Target, a plasmid stabilization system protein from Planctomycetota: MAEVVYAPEADDDLESIVGYIARDKPTAAREWLLKLRETCETIATQSGVGEERKGFGIPGCSSFSVGQYVVFFRPIEGGIEVSRVIHGSRDM

Starting nanobody (VHH): EVQLVESGGRLVRTGGSLRLSCAASGFTSSIKRMGWFRQAPGKEREVVAAIFVKFNIPTHASFVKGRFTISRDNAKNTVYLQMNSLKPEDTAVYYCAASKKISGGYARDYDYWGQGTQVTVSS

The site comprised target helical residues between D11 and E41 and strand residues E3, V4 and Y6. The binder's CDR1 met target E15, CDR2 lay against V18, G19, R30, L33 and L34, and CDR3 reached D11, L14, E15 and the strand. Numbering is sequential along each chain and follows no antibody scheme.

All structures and outcomes were predicted rather than measured, and real binding may differ. Each step was compared with the reference, meaning the best design up to that point.

## Step 1: I57F+K101Y

Binder I57 rested against target R30, and binder K101 against target D11. With I57F+K101Y, the modelled interaction was essentially unchanged, and the start remained the reference. F57 additionally reached target V18, Y101 stayed on D11, and the binder's I102 backbone gained a hydrogen bond to target R37. These extra contacts brought no evident benefit.

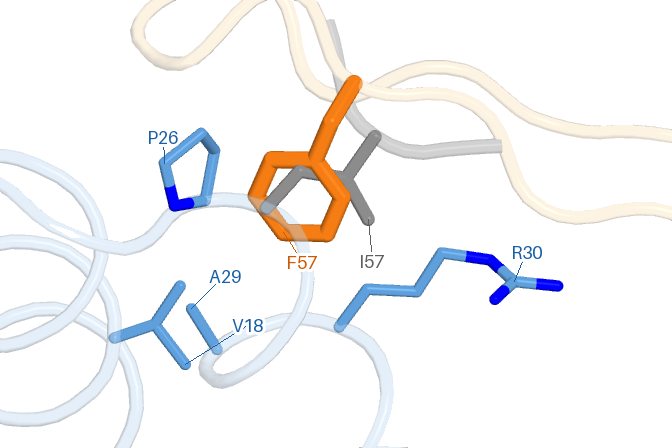
I57F near target V18, P26, A29 and R30, with the old side chain gray, the new one orange and target residues blue. Here and below, any dashes link polar atoms that lie close in one sampled model; the description keeps to bonds found in a majority of the models.

## Step 2: Y106P+R108S

In CDR3, Y106 lay on target V4, while R108 formed a salt bridge with target E3 and a hydrogen bond to the V4 backbone. Y106P+R108S scored below the reference and was dropped. The variant could not be placed reliably. Loss of strand contacts or a loop constrained by proline could have been responsible.

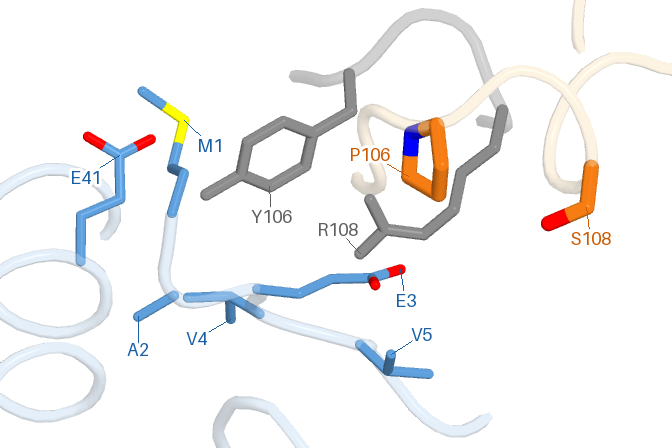
Y106P+R108S with target M1 to V5 and E41.

## Step 3: T59I+G105Y

Binder T59 touched target L34, whereas binder G105 had no consistent partner. T59I+G105Y gave a predicted gain and became the reference. I59 contacted both R30 and L34 of the target, and Y105 lay against R37 and E41. Both mutations plausibly buried more helical surface, including the aliphatic parts of charged side chains, but their shares could not be separated.

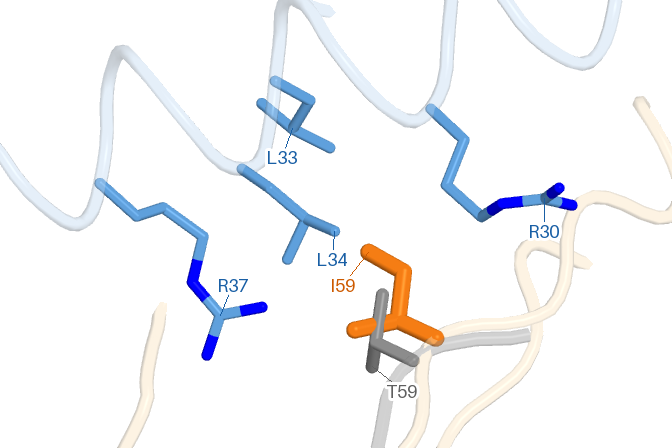
T59I beside target R30, L33, L34 and R37.

## Step 4: R33Y+I102V

Binder R33 sat near another positive charge, target R37. Binder I102 fitted against target L14 and E15, with its backbone hydrogen-bonded to D11. The modelled interaction got weaker with R33Y+I102V, and neither mutation was kept. No dependable arrangement emerged. Any relief of charge repulsion may have been outweighed by poorer packing of the shorter valine, or the tyrosine itself may have fitted badly.

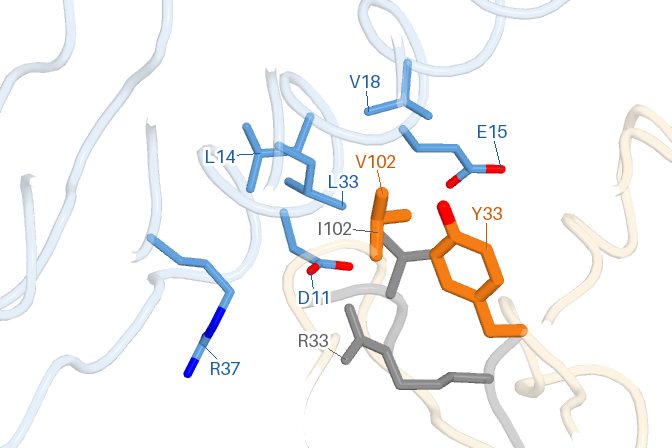
R33Y+I102V with target D11, L14, E15 and R37.

## Step 5: Y105F+R108G

Binder Y105 contacted target R37 and E41, and binder R108 paired with target E3. Y105F+R108G scored level with the reference, which was retained. F105 met target Y6, L33 and R37, G108 made no lasting contact, and binder R33 was no longer close to R37. The tyrosine hydroxyl and the E3 salt bridge both appeared dispensable, although opposing effects could have cancelled.

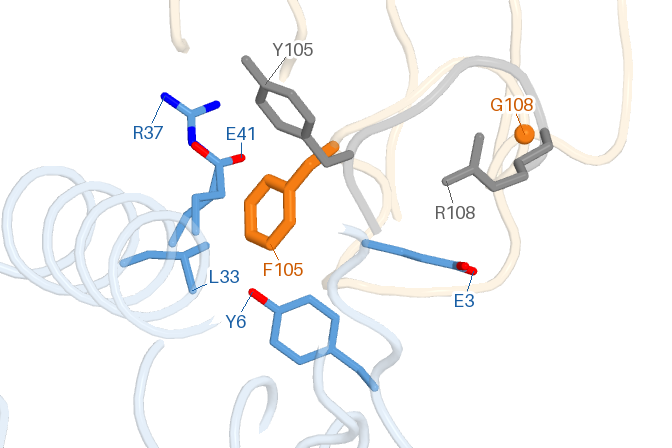
Y105F+R108G with target E3, Y6, L33, R37 and E41.

## Step 6: I57L+R108S

I57L+R108S altered the binder side chains that met target R30 and E3, respectively. There was no clear predicted gain or loss, so the reference stood. L57 touched target P26 as well as R30, while S108 did not engage the target. This suggested that position 57 accepted different hydrophobic shapes and, again, that the E3 salt bridge added little.

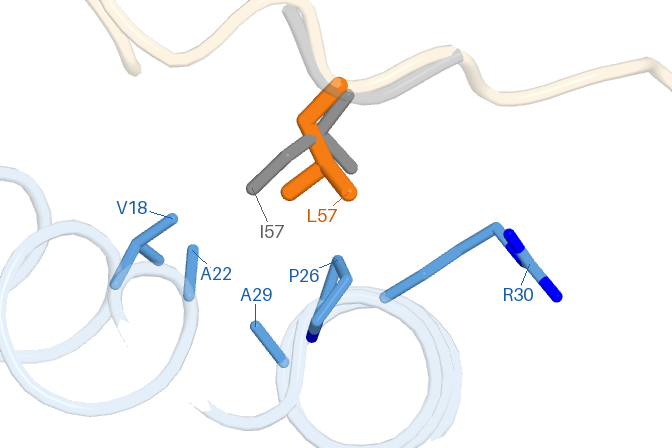
I57L among target V18, A22, P26, A29 and R30.

## Step 7: I102L+R108S

Binder I102 engaged target D11, L14 and E15, and binder R108 bridged to target E3. A large predicted loss followed I102L+R108S, and the pair was discarded. Its contacts could not be assigned with confidence. Because R108S had been tolerated in step 6, I102L was the likelier cause, perhaps because moving the side-chain branch spoiled the fit against the helix.

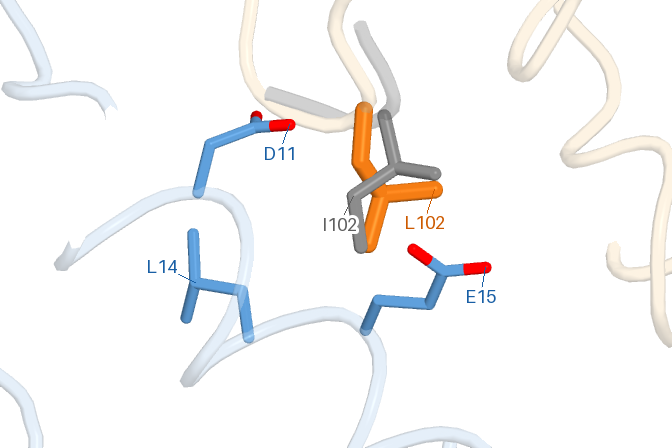
I102L beside target D11, L14 and E15.

## Step 8: G104T+R108N

Binder G104 only grazed target Y6 and R37, while binder R108 held its salt bridge to target E3. G104T+R108N left the modelled interaction about as strong as before and was not adopted. T104 brushed R37, and N108 had no stable partner. Elsewhere, binder Y105 gained contact with target L33, and binder R33 was no longer near R37. There seemed to be room for a small, neutral side chain at 104.

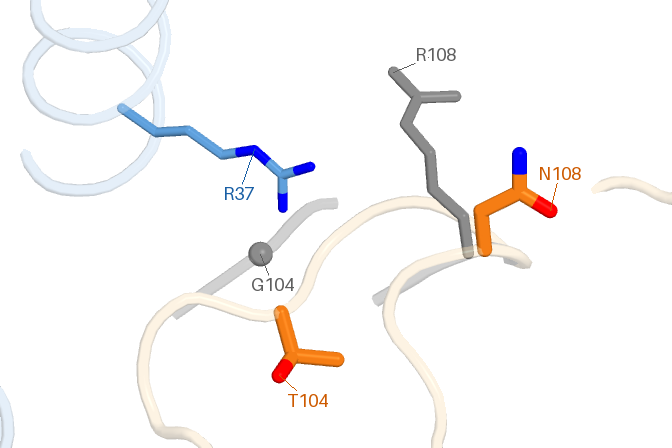
G104T+R108N with target R37, the old binder superimposed on the new pose.

## Step 9: K32R+K54Y

Two binder lysines faced target E15: K32 formed a salt bridge with it, and K54 made marginal contact. K32R+K54Y scored far below the reference and was rejected. The binding geometry was uncertain. Arginine preserved the charge at 32 but may have had an unsuitable shape, while tyrosine at 54 added bulk and removed a positive charge near the glutamate.

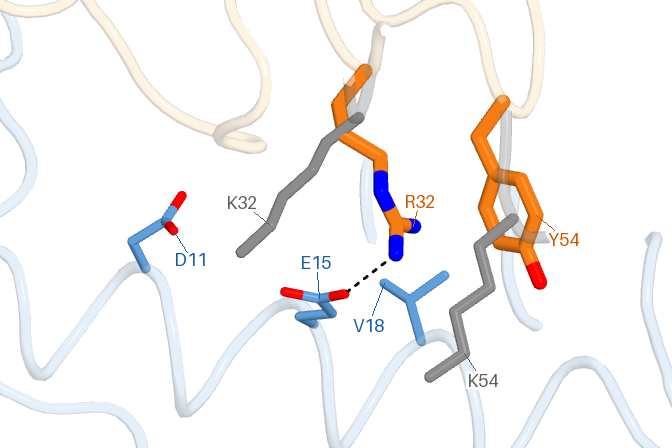
K32R+K54Y near target D11, E15 and V18.

## Step 10: F55L+Y105E

Binder F55 covered target E15, V18 and G19, and binder Y105 covered target R37 and E41. Replacing both rings through F55L+Y105E produced a predicted loss, leaving the reference in place. L55 retained only G19, E105 moved to target L34, and binder R33 lost its proximity to R37. Reduced packing was a likely cause, possibly compounded by repulsion between the new glutamate and target E41.

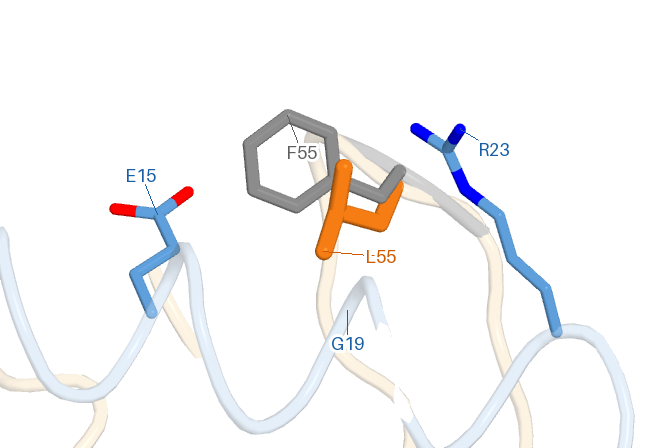
F55L with target E15, G19 and R23, the old binder overlaid on the new pose.

## Step 11: K32Y+I59F

Binder K32 was paired with target E15, and binder I59 sat against target R30 and L34. With K32Y+I59F the modelled interaction got much weaker, and the variant was set aside. It had no well-defined placement. Tyrosine could not have preserved the salt bridge, and phenylalanine may also have crowded the helix.

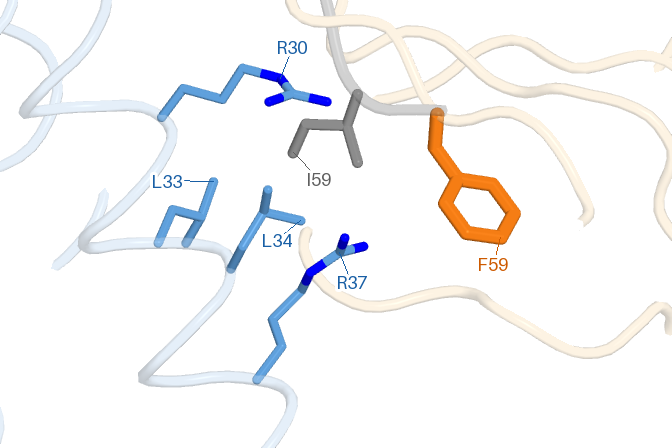
I59F beside target R30, L33, L34 and R37.

## Step 12: G104D+Y106F

In the reference, binder G104 lightly touched target Y6 and R37, and binder Y106 rested on target M1. G104D+Y106F scored below that design and was not carried forward. The predicted complex was too uncertain to explain why. A carboxylate at 104 may have been harder to accommodate than threonine, or the hydroxyl at 106 may have mattered.

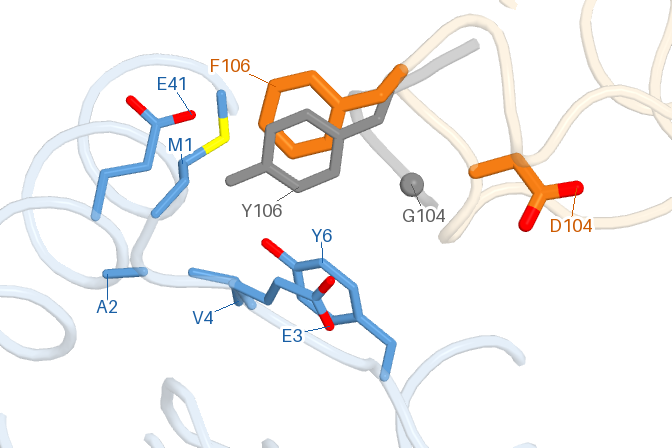
G104D+Y106F with target M1 to V4, Y6 and E41, the variant overlaid on the earlier design's pose.

## Step 13: K32R+R108S

K32R+R108S changed the binder's salt-bridge partners for target E15 and E3, respectively. The predicted loss was large, and the reference was kept. No trustworthy binding mode was obtained. Given the tolerance of R108S in step 6 and the loss with K32R in step 9, position 32 probably needed lysine's compact charged tip rather than positive charge alone.

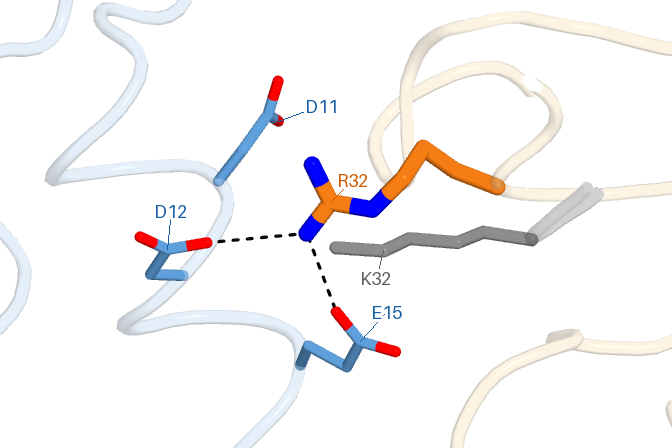
K32R near target D11, D12 and E15.

## Step 14: S103D+Y105R

Binder S103 touched target Y6 and hydrogen-bonded to D11 through both backbone and side chain. Binder Y105 lay on target R37 and E41. S103D+Y105R made the modelled interaction far weaker and was abandoned. Although the new contacts were unresolved, aspartate at 103 would have set a negative charge against D11 in place of a hydrogen-bond donor. The effect of Y105R was not isolated.

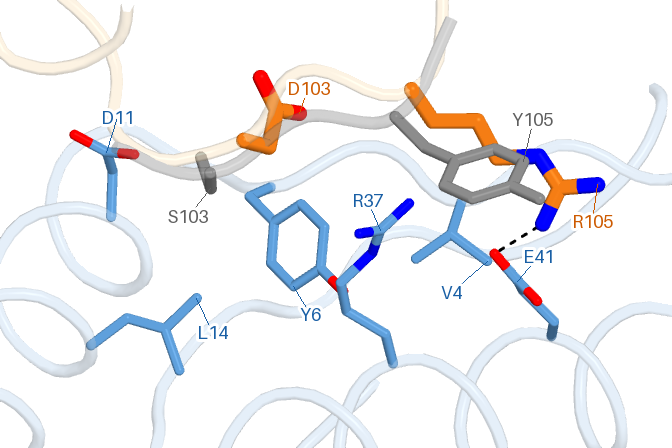
S103D+Y105R with target Y6, D11, R37 and E41.

## Step 15: K54Y+G104Y

Binder K54 made only glancing contact with target E15, as did binder G104 with target Y6 and R37. The K54Y+G104Y variant scored far below the reference and went no further. Its position on the target was poorly determined. A ring at 104 may have exceeded the available space, but K54Y had also been part of the large loss in step 9, so either could have been responsible.

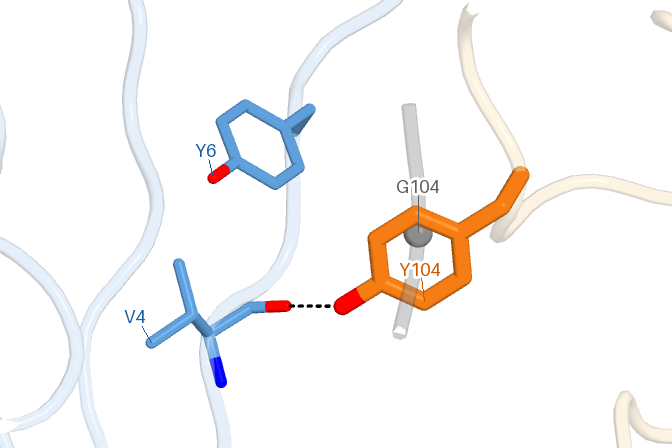
G104Y beside target V4 and Y6.

## Step 16: I57M+Y105R

Binder I57 contacted target R30, and binder Y105 contacted target R37 and E41. The modelled interaction got stronger with I57M+Y105R, which became the reference. M57 spread across target V18, A29 and R30, while R105 stayed against R37 and formed a salt bridge with E41. The flexible methionine may have filled the space between these helical residues better, and the new charge pair may have contributed. The result also pointed to S103D as the main liability in step 14.

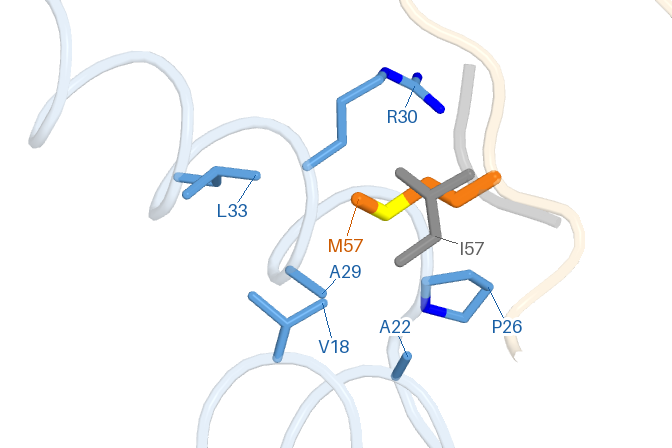
I57M among target V18, A22, P26, A29, R30 and L33.

## Step 17: I59A+I102L

Binder I59 lay against target R30 and L34, and binder I102 engaged target D11, L14 and E15. I59A+I102L brought a large predicted loss and was not retained. A59 lost steady contact with the target, consistent with a need for a larger hydrophobic side chain. L102 kept the same partners as isoleucine, so the contacts did not explain any cost of leucine, although both variants containing it fared badly.

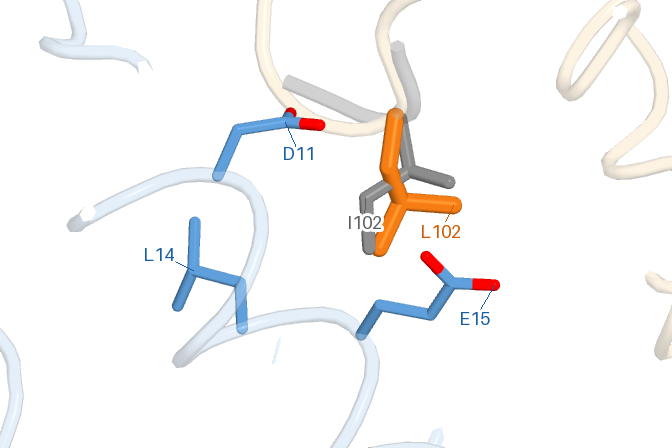
I102L with target D11, L14 and E15.

## Step 18: F52L+R105Y

Binder F52 rested on target L33, while binder R105 touched target R37 and paired with E41. F52L+R105Y, which restored the earlier tyrosine, scored above the reference and replaced it. L52 only skimmed L33, Y105 met target Y6 and R37, and binder R33 was no longer close to R37. Aromatic packing and less positive charge around R37 may have outweighed the lost salt bridge, but neither mutation could be credited alone.

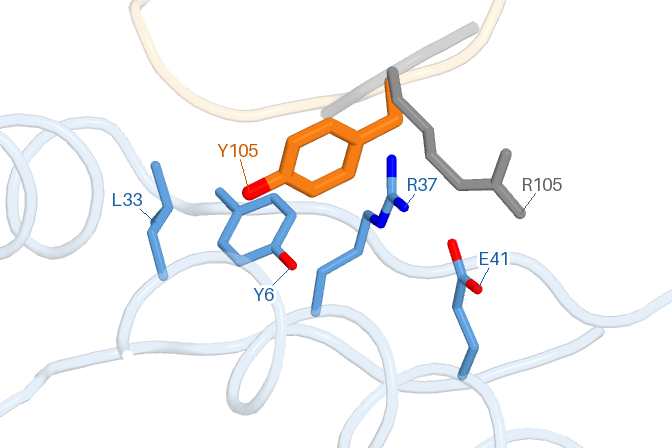
R105Y beside target Y6, L33, R37 and E41.

## Final design and target preferences

The highest-ranked design was: EVQLVESGGRLVRTGGSLRLSCAASGFTSSIKRMGWFRQAPGKEREVVAAILVKFNMPIHASFVKGRFTISRDNAKNTVYLQMNSLKPEDTAVYYCAASKKISGYYARDYDYWGQGTQVTVSS

It carried F52L+I57M+T59I+G105Y and scored far above the start, with an interface predicted at moderate confidence.

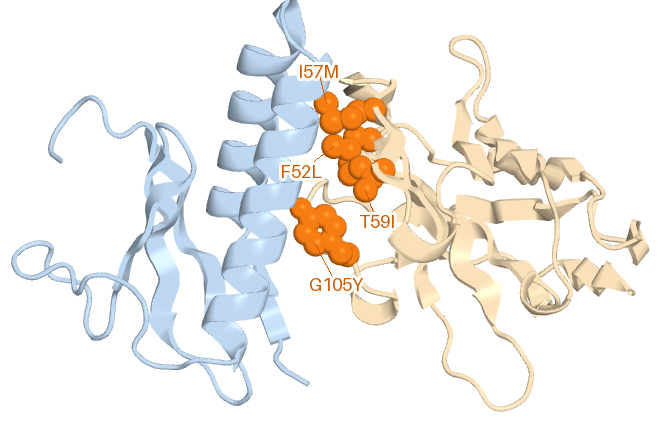
The final complex, with the target pale blue, the binder pale orange and the side chains of F52L+I57M+T59I+G105Y as orange spheres.

The predictions favored a close match to the target's acidic D11 and E15. In the final binder, K32 and K54 formed salt bridges with E15, I102 fitted against L14 and E15, and the I102 backbone and the small hydroxyl residue S103 hydrogen-bonded to D11. The neighboring helical surface suited hydrophobic binder residues: aromatic F55 over target V18 and G19, flexible M57 across V18, A29 and R30, and branched I59 at R30. A large side chain at binder 105, tyrosine in the best design, covered target R37, while binder Y106 hydrogen-bonded to target E41. The salt bridge from binder R108 to target E3 appeared optional.

Because mutations were made in pairs, individual liabilities remained inferences. The predictions argued most clearly against replacing binder K32 or I102, even conservatively, and against an acidic residue at 103. They also disfavored variants with tyrosine at 54, leucine at 55, alanine or phenylalanine at 59, aspartate or tyrosine at 104, glutamate at 105, or proline or phenylalanine at 106.